The target is an SRPBCC family protein, or possibly one domain of it, from an unclassified Lactobacillus. Its binding site combines a hydrophobic helical surface with loops carrying charged side chains. The binder is a 115-residue nanobody, numbered sequentially rather than by an antibody scheme. All structures and binding effects described here are computed, not measured in a laboratory.

Target sequence: MEQKIFTNVRLVNQNQEQVQRFLLQPQSILKWVPEIRITEQSSDQFVIERTTEAPNKREQIKIISDNDQVTYVSTQGKIAYQVEFQLSKQSGKTLIKESLYLADQAAGKLPLKLLKPIAKHAFNLNLNNLAQVLEAQS

Starting nanobody: EVQLVESGGGLVQAGESLRLSCAASGSIASFWLPGWYRQPPGKQREGVAAILANGPTGYAESVKGRFAISKANAKNTVYLQMNSLRPEDTAVYYCKVESHLDDYWGQGTQVTVSS

Backbone model:
């Protein structure tokens, strides 16, 4: 069972098809998430390593696409999680809803009341980077 | 193995301040989540404050605005400044550090706040 931890929202001046295509490419993550590198890539998943101290120094990510949703599923790190990007069209722009989910077992191992606002802010900073990169591709 | 030694606890009256220190036997820069936890009498241990390796801090709602966590990497020490103390802050306070591999706890220091 998975628990939703937070949602961040960003309106991006880019069409939805371009946003979805960008999120589906594994190498795109290097353009908007700082301090990571990709060390392995296969046909359906890739491995990132963080250059800073983090709970998940190394983790495997699988990208899942379903209609207007792109999901990054992270495993093989200390904390398994999912990031869900729900996309919708708004007046020629794209609204991105970014939601973080943890499995109940992972959630129970963390001081979530302390960590939630920190994680929400960190993911929001990266979401702003994503928006800037997407808008520069116009 | 890293050893943690808390100090600075004691008996104080409501409204007073205390500063807790947690000295580590090794580098705290290698831990992603230094933090303070407390166990009030007859209750389960709860998180109080945490500081990420890169600086962001988080607090329990009951202490927000009154407590401040900080760290000094050069001294391998984590601090908890506790202002405007209340009787409900009475607890054993524990320092904890976490890496991607292991967690380490201190032995705890008693804080007692009388009315």
């Amino acid at each position: 069972m998975e628990q939703k931890i937070f949602t961040n929202v960003r309106l991006v001046n880019q069409n939805q098809e371009q946003v979805q295509r960008f999120l589906l490419q594994p190498q795109s993550i290097l353009k908007w998430v700082p301090e990571i590198r990709i060390t392995e890539q296969s046909s359906d998943q890739f491995v990132i390593e963080r250059t800073t101290e983090a709970p998940n120094k190394r983790e495997q990510i699988k990208i899942i696409s379903d209609n207007d949703q792109v999901t990054y599923v992270s495993t093989q790190g200390k904390i398994a999680y999912q990031v869900e990007f729900q996309l919708s069209k708004q007046s020629g722009k794209t609204l991105i809803k970014e939601s973080l989910y943890l499995a109940d077992q992972a959630a129970g191992k963390l001081p979530l009341k302390l960590l939630k606002p920190i994680a929400k802010h960190a993911f929001n900073l990266n979401l702003n980077n994503l928006a800037q990169v997407l808008e520069a591709q116009s | 193995e890293v050893q943690l030694v808390e100090s600075g606890g004691g008996l104080v009256q409501a409204g007073e301040s205390l500063r807790l220190s947690c000295a580590a036997s090794g580098s705290i820069a290698s831990f992603w989540l230094p933090g303070w936890y407390r166990q009030p009498p007859g209750k389960q241990r709860e998180g109080v404050a945490a500081i990420l390796a890169n600086g962001p801090t988080g607090y329990a709602e009951s202490v927000k605005g009154r407590f401040a966590i900080s760290k000094a990497n050069a001294k391998n020490t984590v601090y908890l400044q506790m202002n405007s103390l209340r009787p409900e802050d009475t607890a054993v306070y524990y320092c904890k550090v976490e890496s991607h591999l292991d967690d380490y706890w201190g032995q705890g220091t008693q804080v007692t706040v009388s009315s």

Initially, binder Leu33, Ala50 and Leu52 cover target Pro111, Leu114, Leu115 and Ile118. Binder Trp32 spans the target's Glu53–Pro55 loop, Leu110 and Leu115, while CDR3 meets target Lys57 and Lys78.

## Variant 1

L33F/A50V/L52M is predicted to stabilize the complex and becomes the best design so far. Each position keeps its target partners: Pro111 and Leu115 for residue 33 in CDR1, and Leu114 and Ile118 for residues 50 and 52, respectively, in CDR2. Fuller hydrophobic packing may outweigh the loss of binder Glu98's salt bridge to target Lys78, but the edits cannot be separated here.

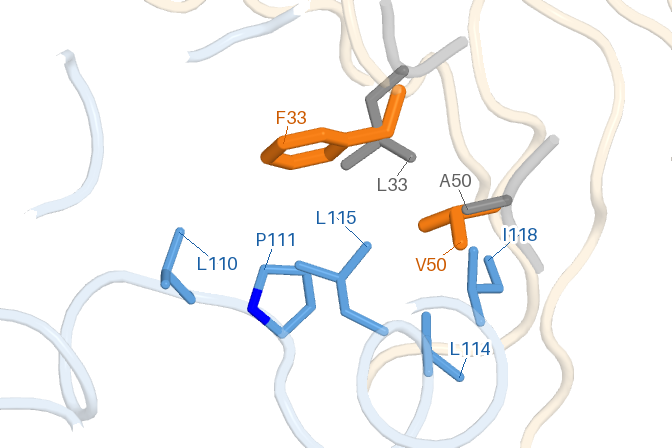
L33F and A50V near target Pro111, Leu114 and Leu115, with old side chains gray, new ones orange and target residues blue. The close-ups each come from a single predicted structure, whose polar contacts are dashed; a bond that most other predictions lack is treated as absent in the text.

## Variant 2

V50I/G58L gives a far poorer predicted binder. Binder Val50 had rested against target Leu114, and Gly58 had grazed Leu114 and Ile118. The variant cannot be placed reliably, so crowding from the larger CDR2 side chains is only a guess.

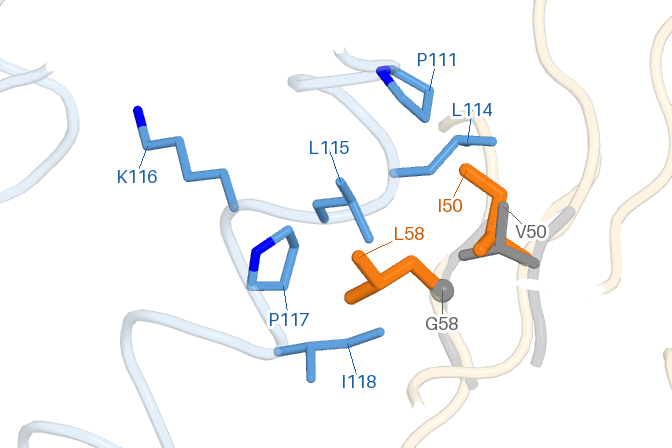
G58L and V50I, overlaid on the earlier pose, near target Leu114 and Ile118.

## Variant 3

M52F/G58P is predicted to destabilize the complex severely, and no trustworthy binding geometry emerges. A rigid ring replaces the binder's flexible methionine against target Ile118, while proline restricts the backbone at position 58. Either could disturb the fit of CDR2.

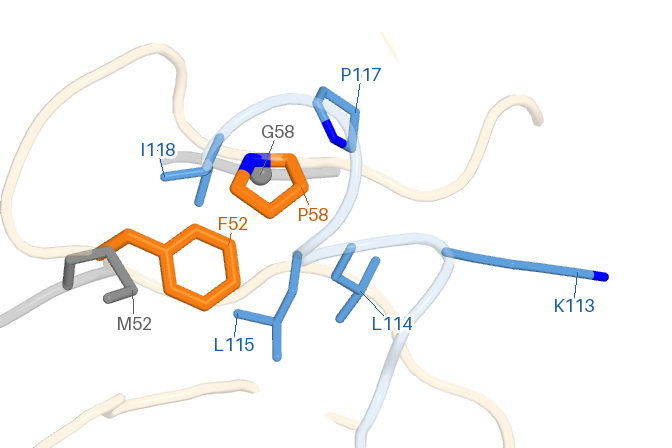
M52F and G58P, overlaid on the earlier pose, near target Leu114 and Ile118.

## Variant 4

F33L/M52L yields a better predicted binder and is carried forward. The restored leucines keep the same target partners, binder Trp32 trades target Lys78 for Leu110 and Leu115, and the Glu98 salt bridge returns. Only A50V now differs from the start, which isolates it as beneficial. Valine probably fills the space beside target Leu114 better than alanine does.

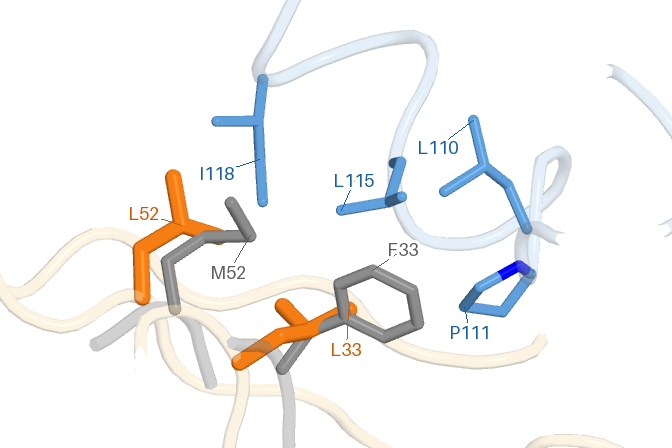
F33L and M52L near target Pro111, Leu115 and Ile118.

## Variant 5

With L33G/T57P/G58R, the complex is predicted to be much less stable. Glycine removes the binder side chain that covered target Pro111 and Leu115. In CDR2, proline and charged arginine replace residues that skimmed the hydrophobic helix around target Ile118. All are plausible liabilities, but the placement is too uncertain to single one out.

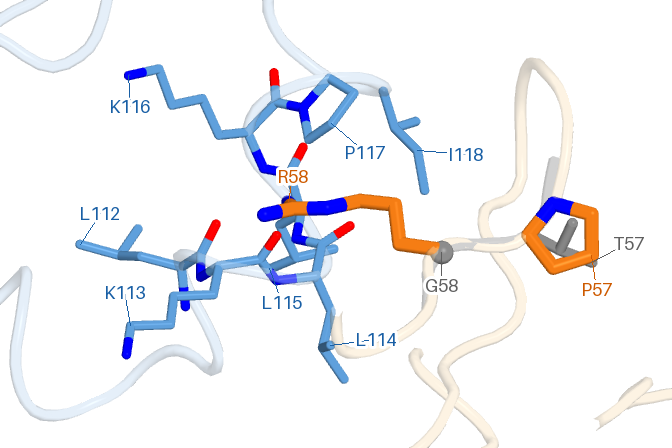
G58R and T57P, overlaid on the earlier pose, near target Leu114 and Ile118.

## Variant 6

S30T/W32F/P56N makes a much poorer predicted binder. Where binder Trp32 linked the target's Glu53–Pro55 loop to Leu110 and Leu115, phenylalanine reaches Pro55, Lys78 and Ile79 instead. Binder Thr30 finds no lasting partner, and Asn56 only brushes target Ile118, which proline had lain against. CDR3 also loses interactions with target Lys78 and Lys57, suggesting that the damage spreads across the interface.

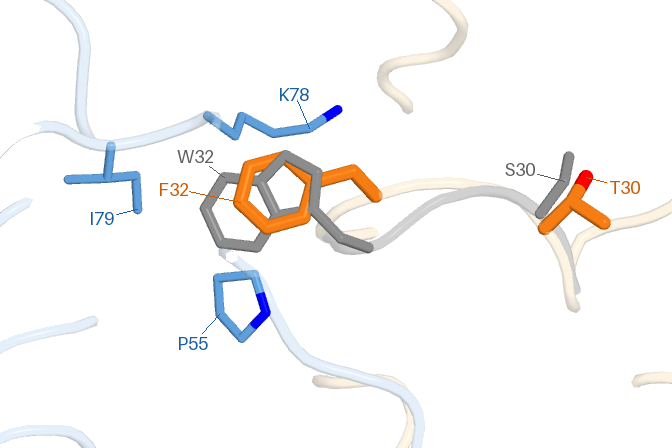
W32F and S30T, with the old binder overlaid on the new pose, near target Pro55, Lys78 and Ile79.

## Variant 7

L52S/Y59R/E98D is predicted to destabilize the complex greatly. Binder Asp98 preserves the salt bridge to target Lys78, Arg59 stays at the edge of Leu114, and Ser52 still meets Ile118, though as a small polar residue. Binder His100 gains hydrogen bonds to target Glu53, but packing is lost at Leu110, Pro111 and Ile118. The new polar contacts apparently do not compensate.

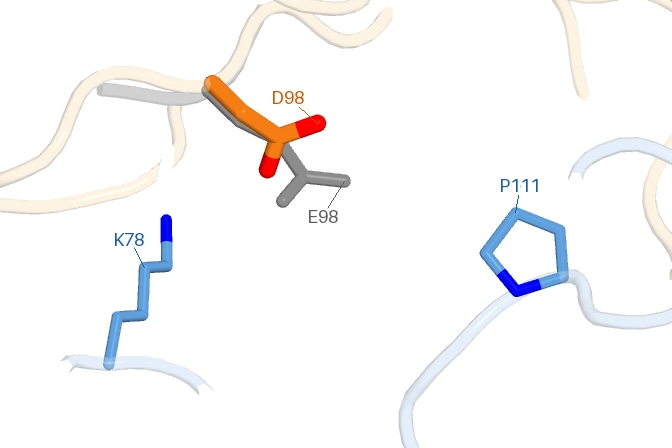
E98D near target Lys78 and Pro111.

## Variant 8

L33K/Y59F is a far poorer predicted binder, with no dependable model of the complex. Lysine brings a charge to the binder position that faced nonpolar target Pro111 and Leu115, whereas Y59F only removes a hydroxyl near Leu114. Chemistry makes the lysine the likelier cause.

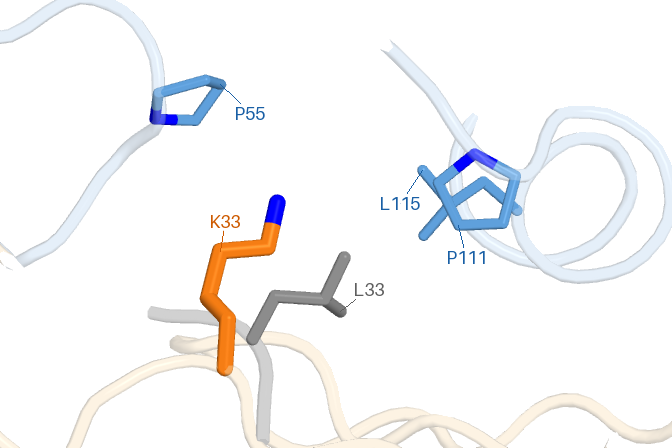
L33K, overlaid on the earlier pose, near target Pro111 and Leu115.

## Variant 9

S30R/Y59F is predicted to stabilize the complex, and both edits join the best design so far. As before, binder residue 30 lightly touches target Glu53 and residue 59 lightly touches Leu114, so the contacts do not explain the gain. Arginine may complement the glutamate's charge, and phenylalanine may suit the nonpolar neighbor. That Y59F is acceptable here strengthens the case against Lys33.

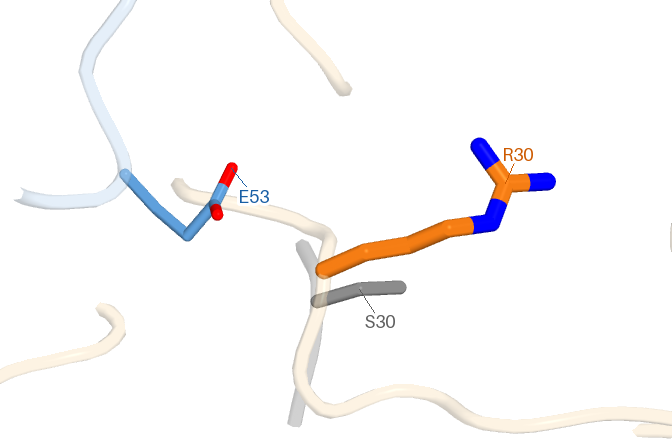
S30R near target Glu53.

## Variant 10

For V50A/P56A, the prediction is a large loss of stability. Binder Ala50 only skims target Leu114 and Ile118, and Ala56 only skims Ile118 and His121, where valine and proline had sat snugly against the helix. Framework Tyr37 also loses target Pro111. The smaller side chains seem to leave the surface underfilled.

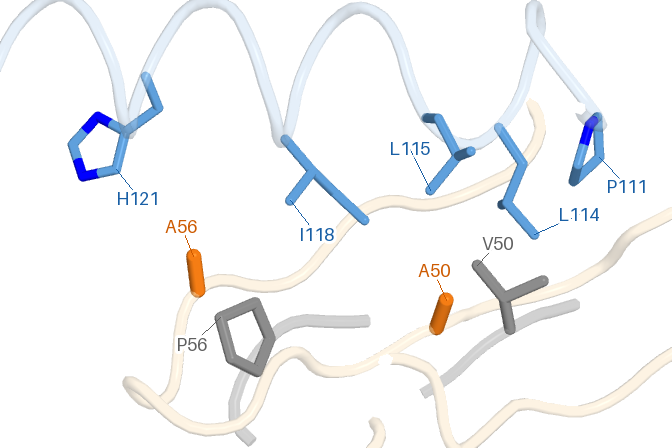
V50A and P56A near target Leu114, Ile118 and His121.

## Variant 11

A53S/F59Y/E98F produces a poorer predicted binder. In CDR3, Phe98 gives up the salt bridge to target Lys78 and lies against Lys109, Leu110 and Pro111, with binder Leu101 joining it at Leu110. Binder Ser53 and Tyr59 remain peripheral, but Trp32 loses target Glu53, Ala54 and Leu115. The new packing appears to cost more than it brings.

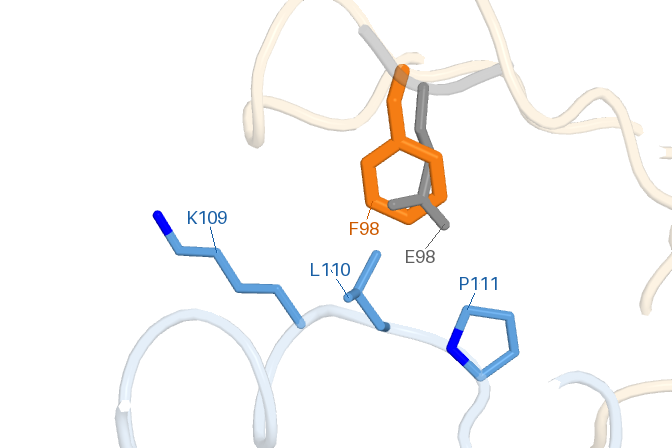
E98F, with the old binder overlaid on the new pose, near target Lys109, Leu110 and Pro111.

## Variant 12

A53S/E98F is predicted to destabilize the complex. Binder Phe98 again exchanges the salt bridge for target Lys109, Leu110 and Pro111, while Ser53 grazes the Glu53–Pro55 loop. Binder Trp32 moves from target Glu53, Ala54 and Leu115 toward Lys78 and Ile79. Since Phe59 is retained, its reversal is not needed for the decline.

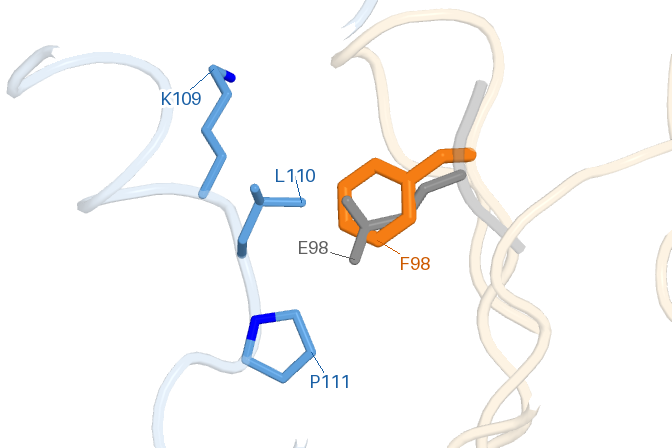
E98F, with the old binder overlaid on the new pose, beside target Lys109, Leu110 and Pro111.

## Variant 13

V50L/T57H gives a much poorer predicted binder. Binder Leu50 extends beyond target Leu114 to Pro111 and Leu115, while His57, like threonine, stays at the fringe of Ile118. However, binder Trp32 loses target Leu110 and Pro56 loses Ile118. The longer leucine may prop the surfaces apart, though histidine could contribute.

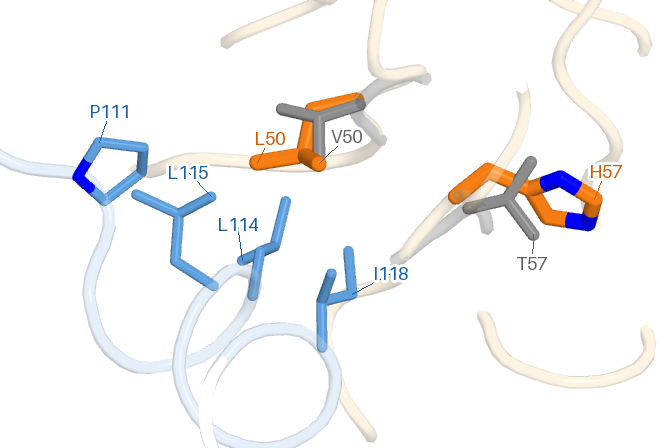
V50L and T57H near target Pro111, Leu114, Leu115 and Ile118.

## Variant 14

V50A/A53S is predicted to destabilize the complex sharply. Binder Ala50 still reaches target Leu114, and Ser53 stays marginal at Glu53, yet the Trp32 contact with target Leu110 and the Pro56 contact with Ile118 disappear. This fits the earlier advantage of valine over alanine, although the serine's share is unknown.

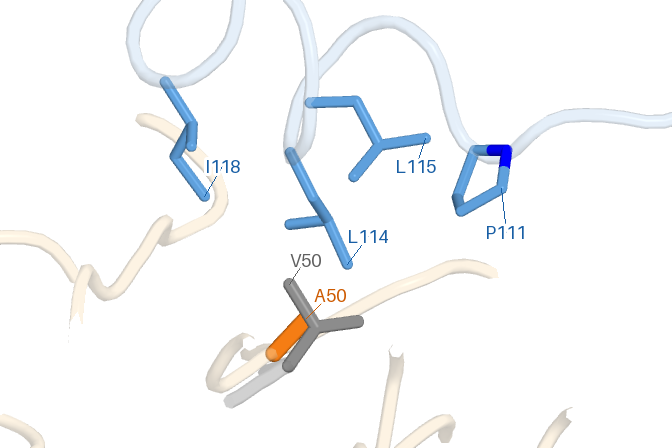
V50A near target Leu114, Leu115 and Ile118.

## Variant 15

A53S/E98F/S99D leaves predicted binding about the same, so the best design so far stands. The nanobody shifts: its Ser53 hydrogen-bonds to the backbone of target Ala54, Phe98 meets Leu110 and Pro111, and Trp32 leaves the Glu53–Pro55 loop for Lys78 and Ile79. Binder Asp99 loses serine's backbone hydrogen bond to target Lys78 and finds no stable partner. Compared with variant 12, S99D offsets the penalty, perhaps by favoring this alternative arrangement.

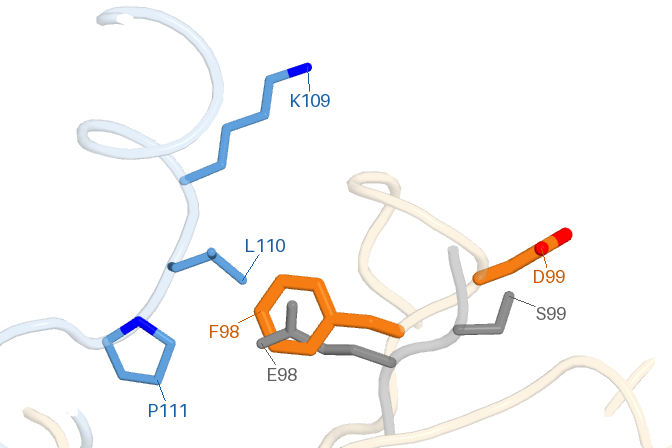
E98F and S99D, with the old binder overlaid on the new pose, near target Lys109, Leu110 and Pro111.

## The final design and what the target favors

The overall best is variant 9, which carries S30R/A50V/Y59F. It is a far better predicted binder than the start, and its interface is modelled with confidence.

Final nanobody: EVQLVESGGGLVQAGESLRLSCAASGSIARFWLPGWYRQPPGKQREGVAVILANGPTGFAESVKGRFAISKANAKNTVYLQMNSLRPEDTAVYYCKVESHLDDYWGQGTQVTVSS

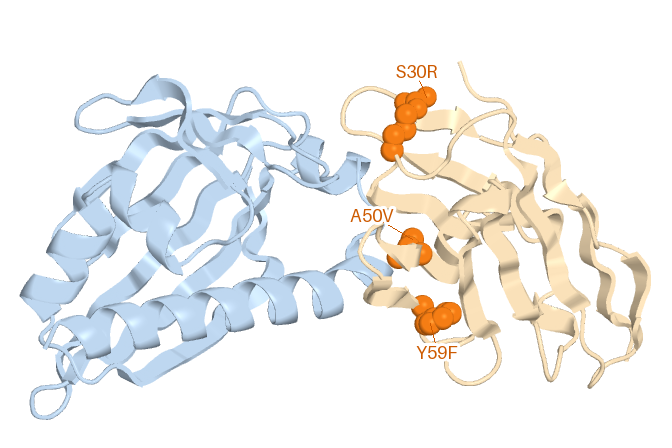
The final complex, with the target pale blue, the binder pale orange and side chains that differ from the start as orange spheres.

The predictions favor closely fitted hydrophobic coverage of the target helix. Binder Leu33 covers Pro111 and Leu115, supported by Tyr37 at Pro111, while Leu52 and Pro56 cover Ile118. Binder position 50 does best with valine against Leu114, the clearest single gain. Trp32 links this surface to the target's Glu53–Pro55 loop.

Beside that core, the favored design sets acidic Glu98 and Asp103 against target Lys78, with a backbone hydrogen bond from Ser99 and with His100 against target Lys57. At the rim, binder Arg30 and Phe59 help as a pair.

The predictions argue against glycine or lysine at binder position 33, smaller or larger residues at 50, serine or phenylalanine at 52, and replacing Trp32, Pro56 or Gly58. These warnings mostly rest on combined edits. Added contacts are not enough in themselves, as variants that gain them while loosening the existing hydrophobic fit tend to be poorer predicted binders.